User: The target is the bleomycin resistance protein from Actinomycetes: MPKPQLFPSVIYRDFDTGAAFLAELGFVEVLVVRDESDPTRVEHSQFRWRDNGGLMAGSVRPDSEHAKESRVGTGGVYLVVDTDAEVDRVHARALAAGGTSIREPEDMDYGGRGSTVRDPEGNEWSIGSYPGE

The starting design is an 85-residue minibinder: MNEKAEEIQFALELALRSREVRDMSIEDQIRVLKRAARPLAKNLDIEILDLNDEGPIVFLTVKVDGKEYRFEIDLEELRVRLEEV

The two are predicted to dock like this:
Amino acid sequence: MPKPQLFPSVIYRDFDTGAAFLAELGFVEVLVVRDESDPTRVEHSQFRWRDNGGLMAGSVRPDSEHAKESRVGTGGVYLVVDTDAEVDRVHARALAAGGTSIREPEDMDYGGRGSTVRDPEGNEWSIGSYPGE
Amino acid sequence: MNEKAEEIQFALELALRSREVRDMSIEDQIRVLKRAARPLAKNLDIEILDLNDEGPIVFLTVKVDGKEYRFEIDLEELRVRLEEV
């Protein structure tokens, strides 16, 4: 399998709540490196989406340009799933995990099905079964 | 080469080259890369045999499927070398 070459970065105030939401969307944890003095804070983490998608996430660090507070809630991408039915299932799991619906699952003019959810910290994730061209 | 060993190599290279880790001091980079070994090994269900550092290189040895693999995580070259021991 080709290795992933694109890794969005998401910053959370409450990493464990954010990571739980990511897991309900379907992200798979590769590693989480926690701060030694405060284990609720994460210095680096990696997740995978299906066969070739990736994501990095971390905790807010006030003294870091790349992990500062203003980064919270500014993330999100389009996530491809294999089937129309998966779009609905992922959307439902996201809501159960504390997300809110921005766009309910619906059939798309260009094919497939799509939905959009906002996670507990404001990142917006679109889920669709259209794989692109 | 073993698929789990290659996954370890890739994850460590990604961490090593990430903006968040690159922006840390060398001392903090070493600390974070060493601390990455345990959760990575746990999630892949592998055994760590040795973990240490010398200068700008972190050394990790693991046992995967009965064989030993050694990683050199080079903070100056930004590469992770992998060899079967």
């Amino acid at each position: 399998m080709p290795k992933p070459q694109l890794f969005p970065s998401v910053i959370y105030r409450d990493f464990d709540t954010g990571a739980a939401f990511l897991a309900e969307l379907g992200f798979v944890e590769v590693l989480v490196v926690r701060d030694e003095s405060d284990p609720t804070r994460v210095e680096h983490s990696q997740f995978r989406w299906r066969d070739n998608g990736g994501l990095m996430a971390g905790s807010v660090r006030p003294d870091s340009e790349h992990a500062k507070e203003s980064r919270v809630g500014t993330g999100g991408v389009y996530l491809v799933v294999d089937t129309d039915a998966e779009v609905d299932r992922v959307h439902a799991r996201a809501l159960a995990a504390g997300g809110t619906s921005i766009r309910e699952p619906e059939d798309m003019d260009y094919g497939g099905r799509g939905s959009t959810v906002r996670d507990p910290e404001g990142n917006e994730w679109s889920i669709g079964s259209y794989p692109g061209e | 080469m073993n698929e789990k060993a290659e996954e370890i190599q890739f994850a460590l290279e990604l961490a090593l080259r990430s903006r968040e880790v690159r922006d840390m001091s060398i001392e903090d980079q070493i600390r974070v890369l060493k601390r990455a070994a345990r959760p990575l090994a746990k999630n892949l269900d592998i055994e760590i045999l040795d973990l240490n550092d010398e200068g700008p290189i972190v050394f990790l040895t693991v046992k995967v499927d009965g064989k030993e693999y050694r990683f050199e995580i080079d903070l100056e070259e930004l590469r992770v070398r992998l060899e079967e021991v």

Where does it sit?

Reply: It lies across target strands bearing E29 to R34, E43, H44, Q46 and M56, and reaches loop residues including K3, P4, F7 and H66. It uses its first two helices and the loop between them. All structures and outcomes here are computed predictions, and real binding may differ.

User: Could the binder substitutions L14N, S18A and M24S together cost it some grip?

Reply: Yes, the predicted grip loosens. N14 keeps leucine's neighbours, target F7, Q46 and M56, and adds a hydrogen bond to Q46, but a polar amide may suit that greasy patch poorly. A18 only grazes M56, where serine packed, and position 24 loses its faint contacts. The start remains the working design.

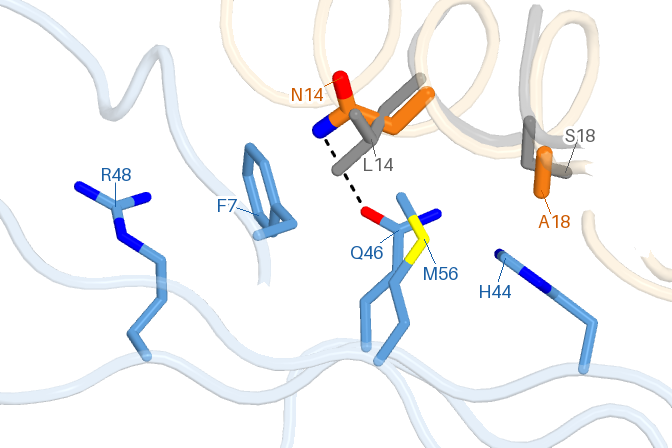
L14N and S18A near target F7, Q46 and M56, with old side chains gray, new ones orange and target residues blue. Only one of the repeated predictions is pictured each time, with dashes for its possible hydrogen bonds; the text follows the consensus of the predictions, so the two can differ.

User: Would R19K, E20K and N43D make the binder better?

Reply: Probably not; it looks far worse, with no reliable pose to inspect. Binder R19 hydrogen-bonds to target H66, and N43 to target E29 and the V30 backbone. Aspartate could repel E29, and lysine at 20 could repel nearby target R61.

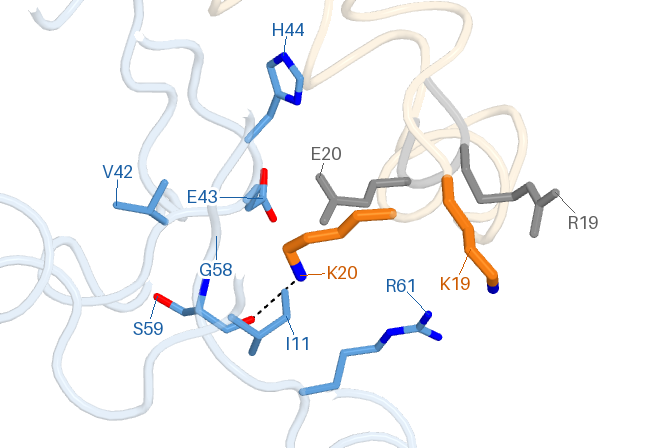
E20K and R19K near target E43, H44 and R61.

User: Do A15K, D23S and L40E reduce affinity?

Reply: Yes, predicted affinity falls sharply, and the binder's placement is again uncertain. A15 packs against target H44 and L40 against target L31, so charges there may be hard to bury. Serine also replaces the aspartate that bonds to target H66.

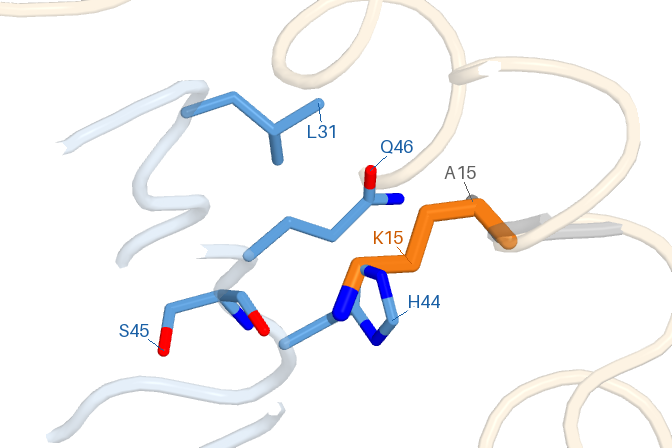
A15K, laid onto the earlier design's pose, near target L31, H44 and Q46.

User: Should A11N with R19L be considered a gain-of-binding variant?

Reply: Yes, it is predicted to gain binding. On the first helix, N11 keeps the backbone hydrogen bond to target Q46 and adds a bond to target R48, which alanine's methyl cannot make. L19 gives up arginine's bond to target H66 but still packs there. Binder E20 and D23 also gain hydrogen bonds. Both substitutions enter the working design.

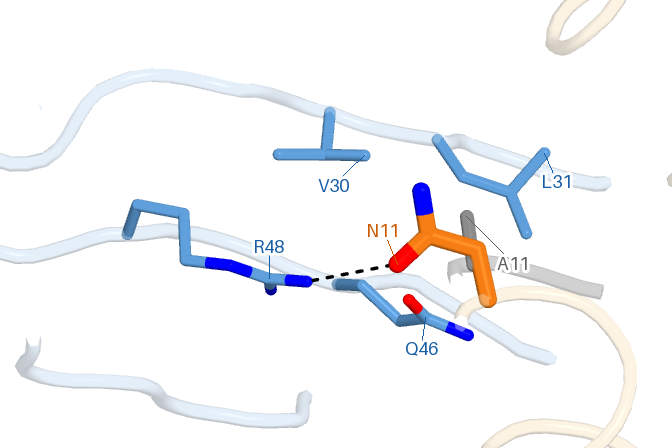
A11N near target V30, Q46 and R48.

User: Characterise the effect of F10L with D23G.

Reply: Unfavourable: modelled binding suffers. F10 covers target K3 and P4, whereas the smaller leucine reaches only K3. In the binder's loop, glycine loses all of aspartate's hydrogen bonds to target S64, E65 and H66. Either loss could matter.

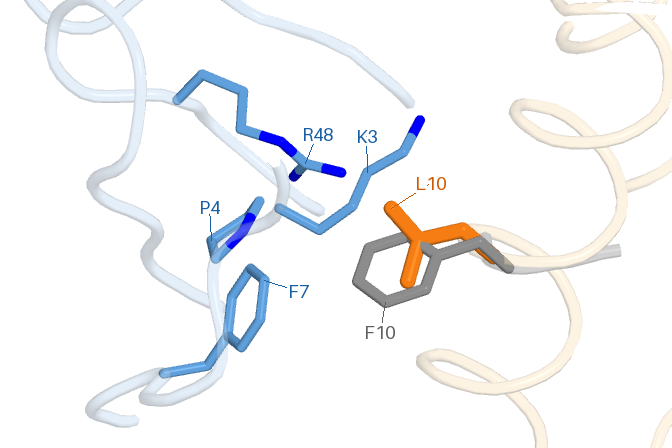
F10L near target K3, P4 and F7.

User: Imagine the working design with E6D, L19K and M24Q. How would its affinity compare?

Reply: Much lower, by prediction. Position 6 makes no lasting contact either way, and K19 still lies against target H66. Q24 loses methionine's packing on target R61, and binder D23 loses its bonds to the target backbone. The loop may be less well seated, though that hardly explains so large a drop.

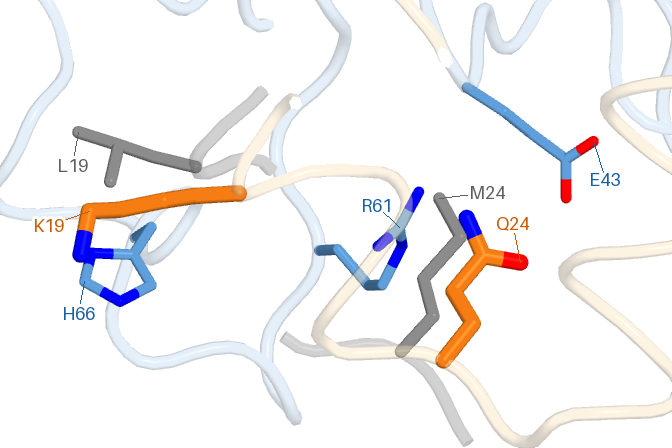
M24Q and L19K near target E43, R61 and H66.

User: Could N11Y and M24N weaken the grip?

Reply: Yes, the computed grip loosens greatly. Tyrosine rests on target V30 but loses the bonds to target Q46 and R48, while N24 only brushes target R61. Binder A15 and L19 lose their packing too, suggesting that the bulky ring may displace the helix.

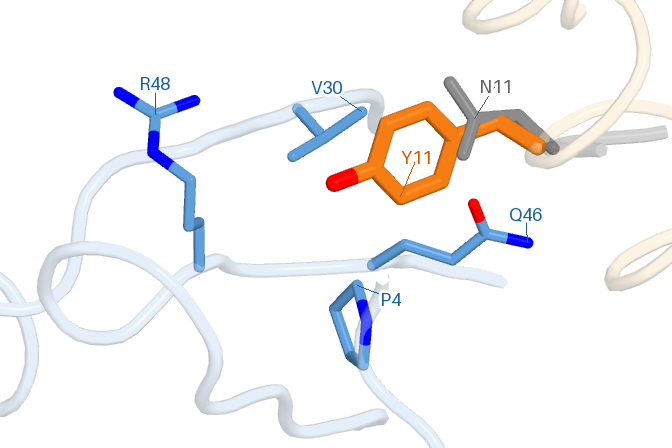
N11Y near target V30, Q46 and R48.

User: Would E20N with M24K improve the binder?

Reply: Probably not; it looks worse. Binder E20 bonds to target S9 and R61 and packs against I11, and the shorter asparagine holds none of these. K24 puts a positive charge beside target R61, a plausible source of repulsion.

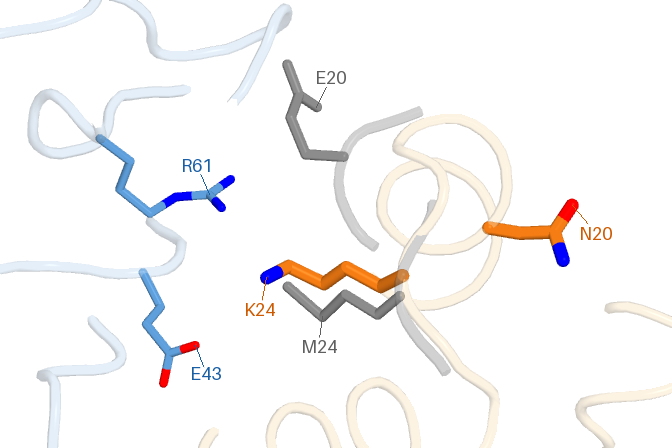
E20N and M24K near target E43 and R61, with the old binder laid onto the new pose.

User: Do M24R and R35Y lower affinity?

Reply: Yes, a large reduction is predicted. R24 gains a salt bridge to target E43 but sits near the like-charged R61. On the second helix, Y35 hydrogen-bonds to target E36 yet loses arginine's salt bridge there and its bond to the target R34 backbone. This acidic spot may prefer a positive partner.

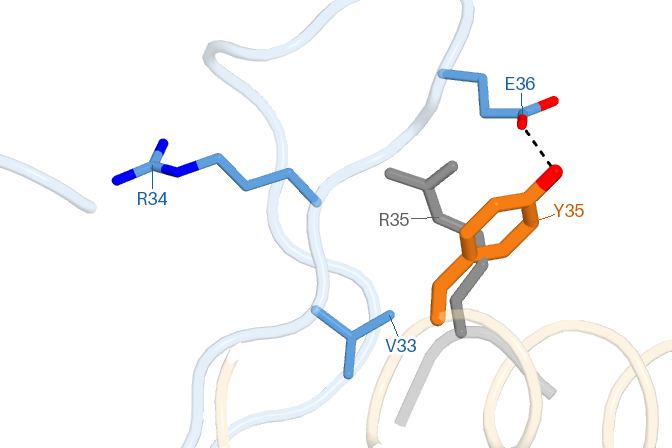
R35Y near target V33, R34 and E36.

User: Does the combination Q29L, P39S and E72T count as a gain-of-binding variant?

Reply: Yes, modelled binding increases. S39 keeps proline's packing on target L31 and adds a hydrogen bond to the target V32 backbone. Unlike proline, serine can donate a bond to an exposed strand edge. Binder N11 also shifts from target R48 toward V30 and Q46. Positions 29 and 72 make no steady contact, but their contribution cannot be excluded. All three are carried forward.

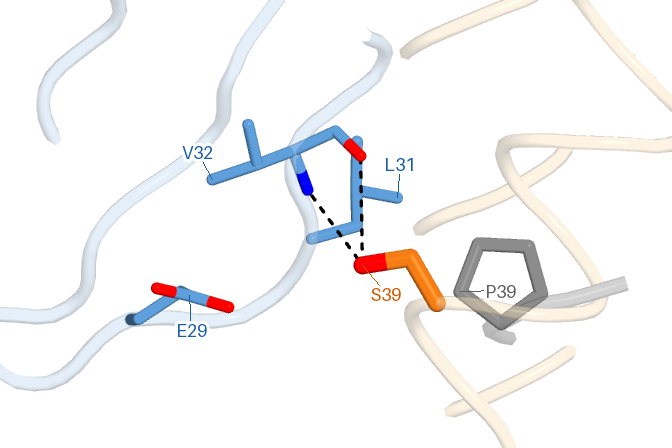
P39S near target E29, L31 and V32.

User: How would you characterise F10I with R35F?

Reply: Unfavourable: predicted binding drops. Isoleucine retains target K3 but loses the ring's contact with P4 and F7. F35 lies against target V33 and R34, without arginine's backbone bond or its salt bridge to E36. The new packing apparently does not cover these losses.

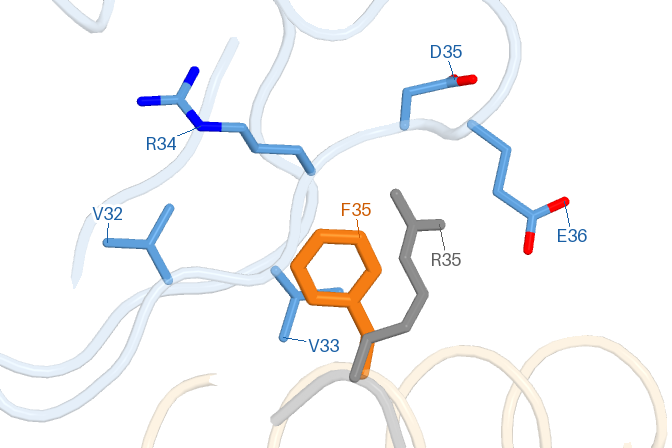
R35F near target V33, R34 and E36.

User: Suppose only R35Q and L40E differ from the working design. How does affinity compare?

Reply: It is expected to be lower. Glutamine bonds to the target R34 backbone and E36 but cannot form a salt bridge. E40 keeps target L31 and loses V30, placing a charge where leucine probably matches the nonpolar surface better.

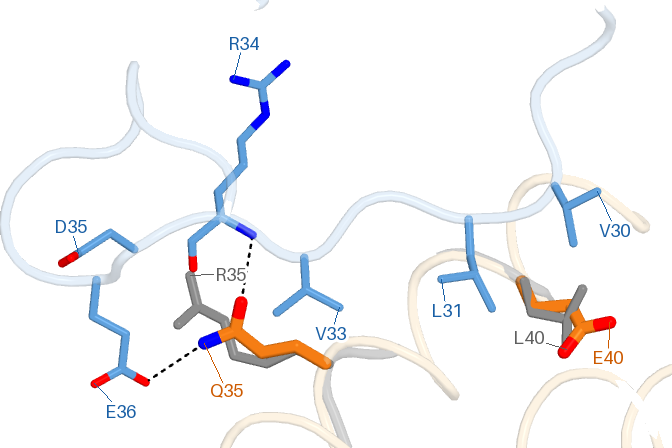
R35Q and L40E near target V30, L31, R34 and E36.

User: Could R22Q and L40H cost some grip?

Reply: Yes, a great deal in the prediction. Q22 removes a positive charge near target R61 and bonds to H66, which sounds helpful. However, H40 loses target V30, and binder N11 and A15 lose hydrogen bonds to target Q46. The polar ring may unsettle both helices' fit.

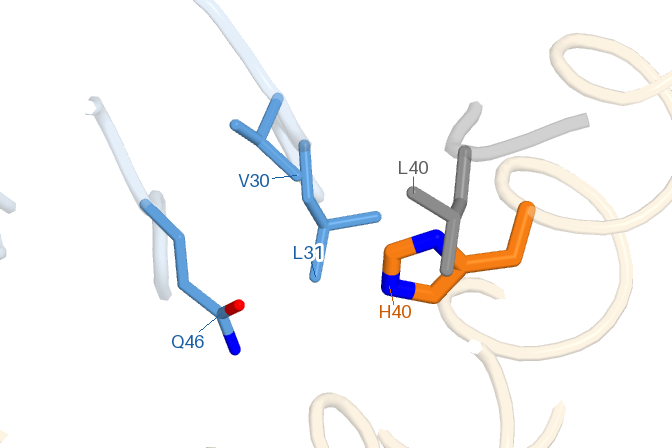
L40H near target V30, L31 and Q46.

User: Would F10Q, E27D and V32F make it better?

Reply: Probably not; it looks about the same. Q10 loses target P4 and F7, while F32 extends valine's contact with target V33 to include H44. Position 27 stays off the interface. A loss and a gain may cancel, and the working design stands.

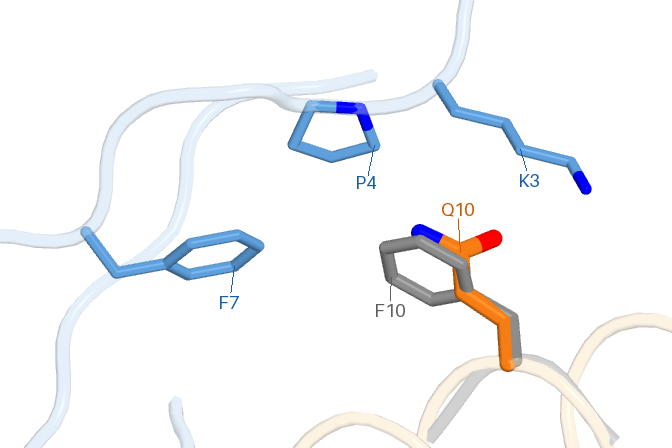
F10Q near target K3, P4 and F7.

User: Does S18A with V32F reduce affinity?

Reply: No, it raises predicted affinity. F32 again spans target V33 and H44, now with binder F10 intact. A18 trades target M56 for H44, and binder E20 packs against and bonds to that same histidine. Enclosing H44 plausibly helps, though neither substitution is tested alone, and S18A also appears in the weaker first round. Both join the working design.

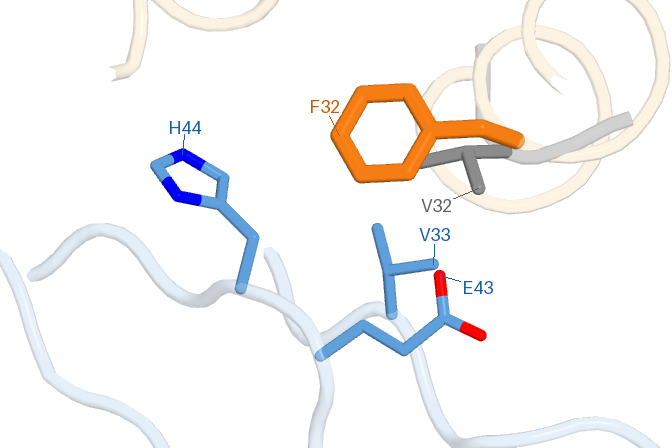
V32F near target V33, E43 and H44.

User: Should L14Q with R35H be considered a gain of binding?

Reply: No, it is predicted to lose binding. Q14 keeps target F7 but loses Q46 and M56. H35 bonds to target E36 but gives up the R34 backbone bond and arginine's salt bridge, which in the working design now goes to target E43. Histidine is shorter and mostly uncharged, so probably a poor stand-in.

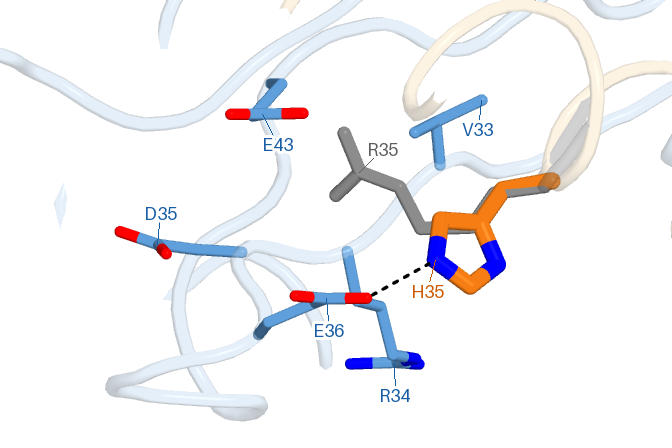
R35H near target V33, R34, E36 and E43.

User: Characterise the effect of E20N, R31K and N43K.

Reply: Strongly unfavourable: computed binding suffers badly. N20 still bonds to target H44 but no longer packs there, and K31 loses arginine's salt bridge to target E36. K43 forms a salt bridge with target E29 while losing asparagine's bond to the V30 backbone. That backbone bond may matter more than the charge pairing.

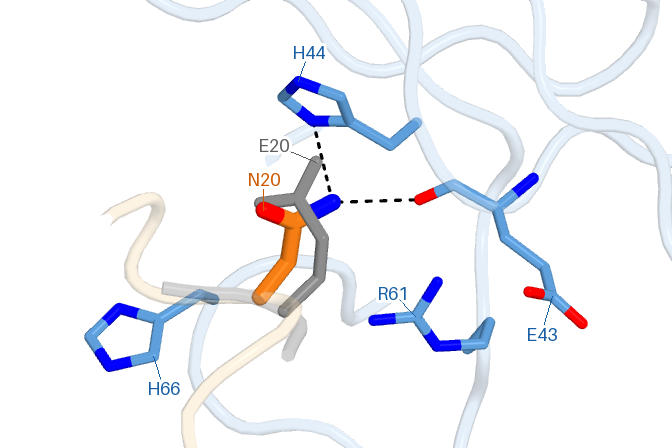
E20N near target E43, H44 and R61.

User: Imagine a version with R35A and S39W. How would affinity compare?

Reply: Lower than the working design, as modelled. Tryptophan spreads over target E29 to V32 and keeps the V32 backbone bond. Alanine, though, abandons arginine's bonds to target R34 and E43, and binder L40 loses target V30. Any benefit from the large ring seems outweighed.

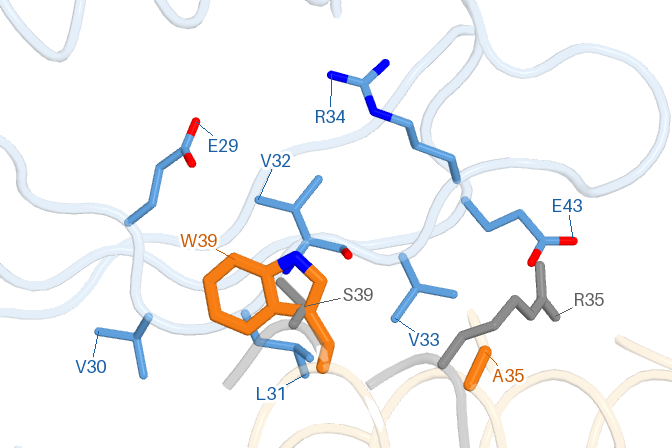
S39W and R35A along target E29 to R34 and near E43.

User: Could A36H and L40I loosen the grip?

Reply: Yes, severely in the prediction, which yields no dependable pose. Binder A36 and L40 both sit against target L31. Histidine may be too large for alanine's space, and branched isoleucine may fit differently from leucine, but there are no contacts to confirm either idea.

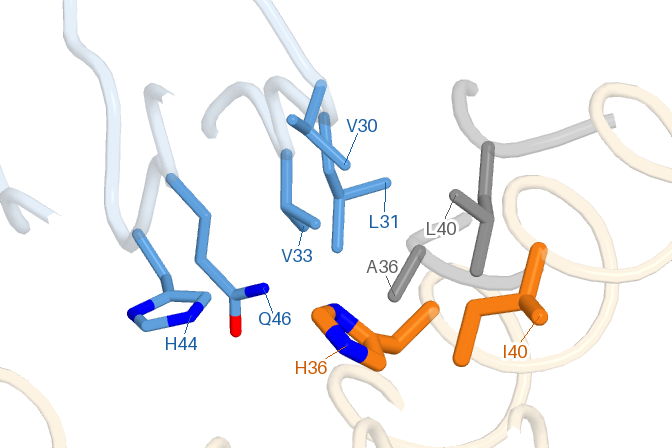
A36H and L40I near target V30, L31 and V33.

User: Which design is best overall?

Reply: The one carrying A11N, S18A, R19L, Q29L, V32F, P39S and E72T: MNEKAEEIQFNLELALRALEVRDMSIEDLIRFLKRAARSLAKNLDIEILDLNDEGPIVFLTVKVDGKEYRFTIDLEELRVRLEEV

It is predicted to bind far better than the start, with a confidently modelled interface.

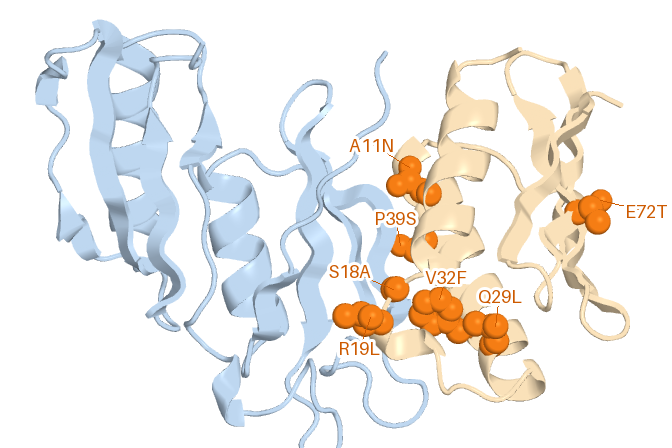
The final complex, with the target pale blue, the binder pale orange and side chains that differ from the start as orange spheres.

User: What does this target want from a binder?

Reply: Substitutions come in groups, so each preference is an inference. On the first helix, the predictions favour leucine at 14 against target F7 and M56, asparagine at 11 for target Q46, a small residue at 15, and probably phenylalanine at 10 over target P4 and F7. Around target H44 they favour A18, E20 and F32, with L19 against target H66.

On the second helix they favour arginines at 31 and 35 facing target E36 and E43, and A36 and L40 on the nonpolar patch at target L31. Binder S39 and N43 supply hydrogen bonds to the target's strand backbone.

They disfavour bulk at 11, 15 and 36, polar residues at 14 and 40, lysine at 19, positive charge at 24 beside target R61, and replacing R35.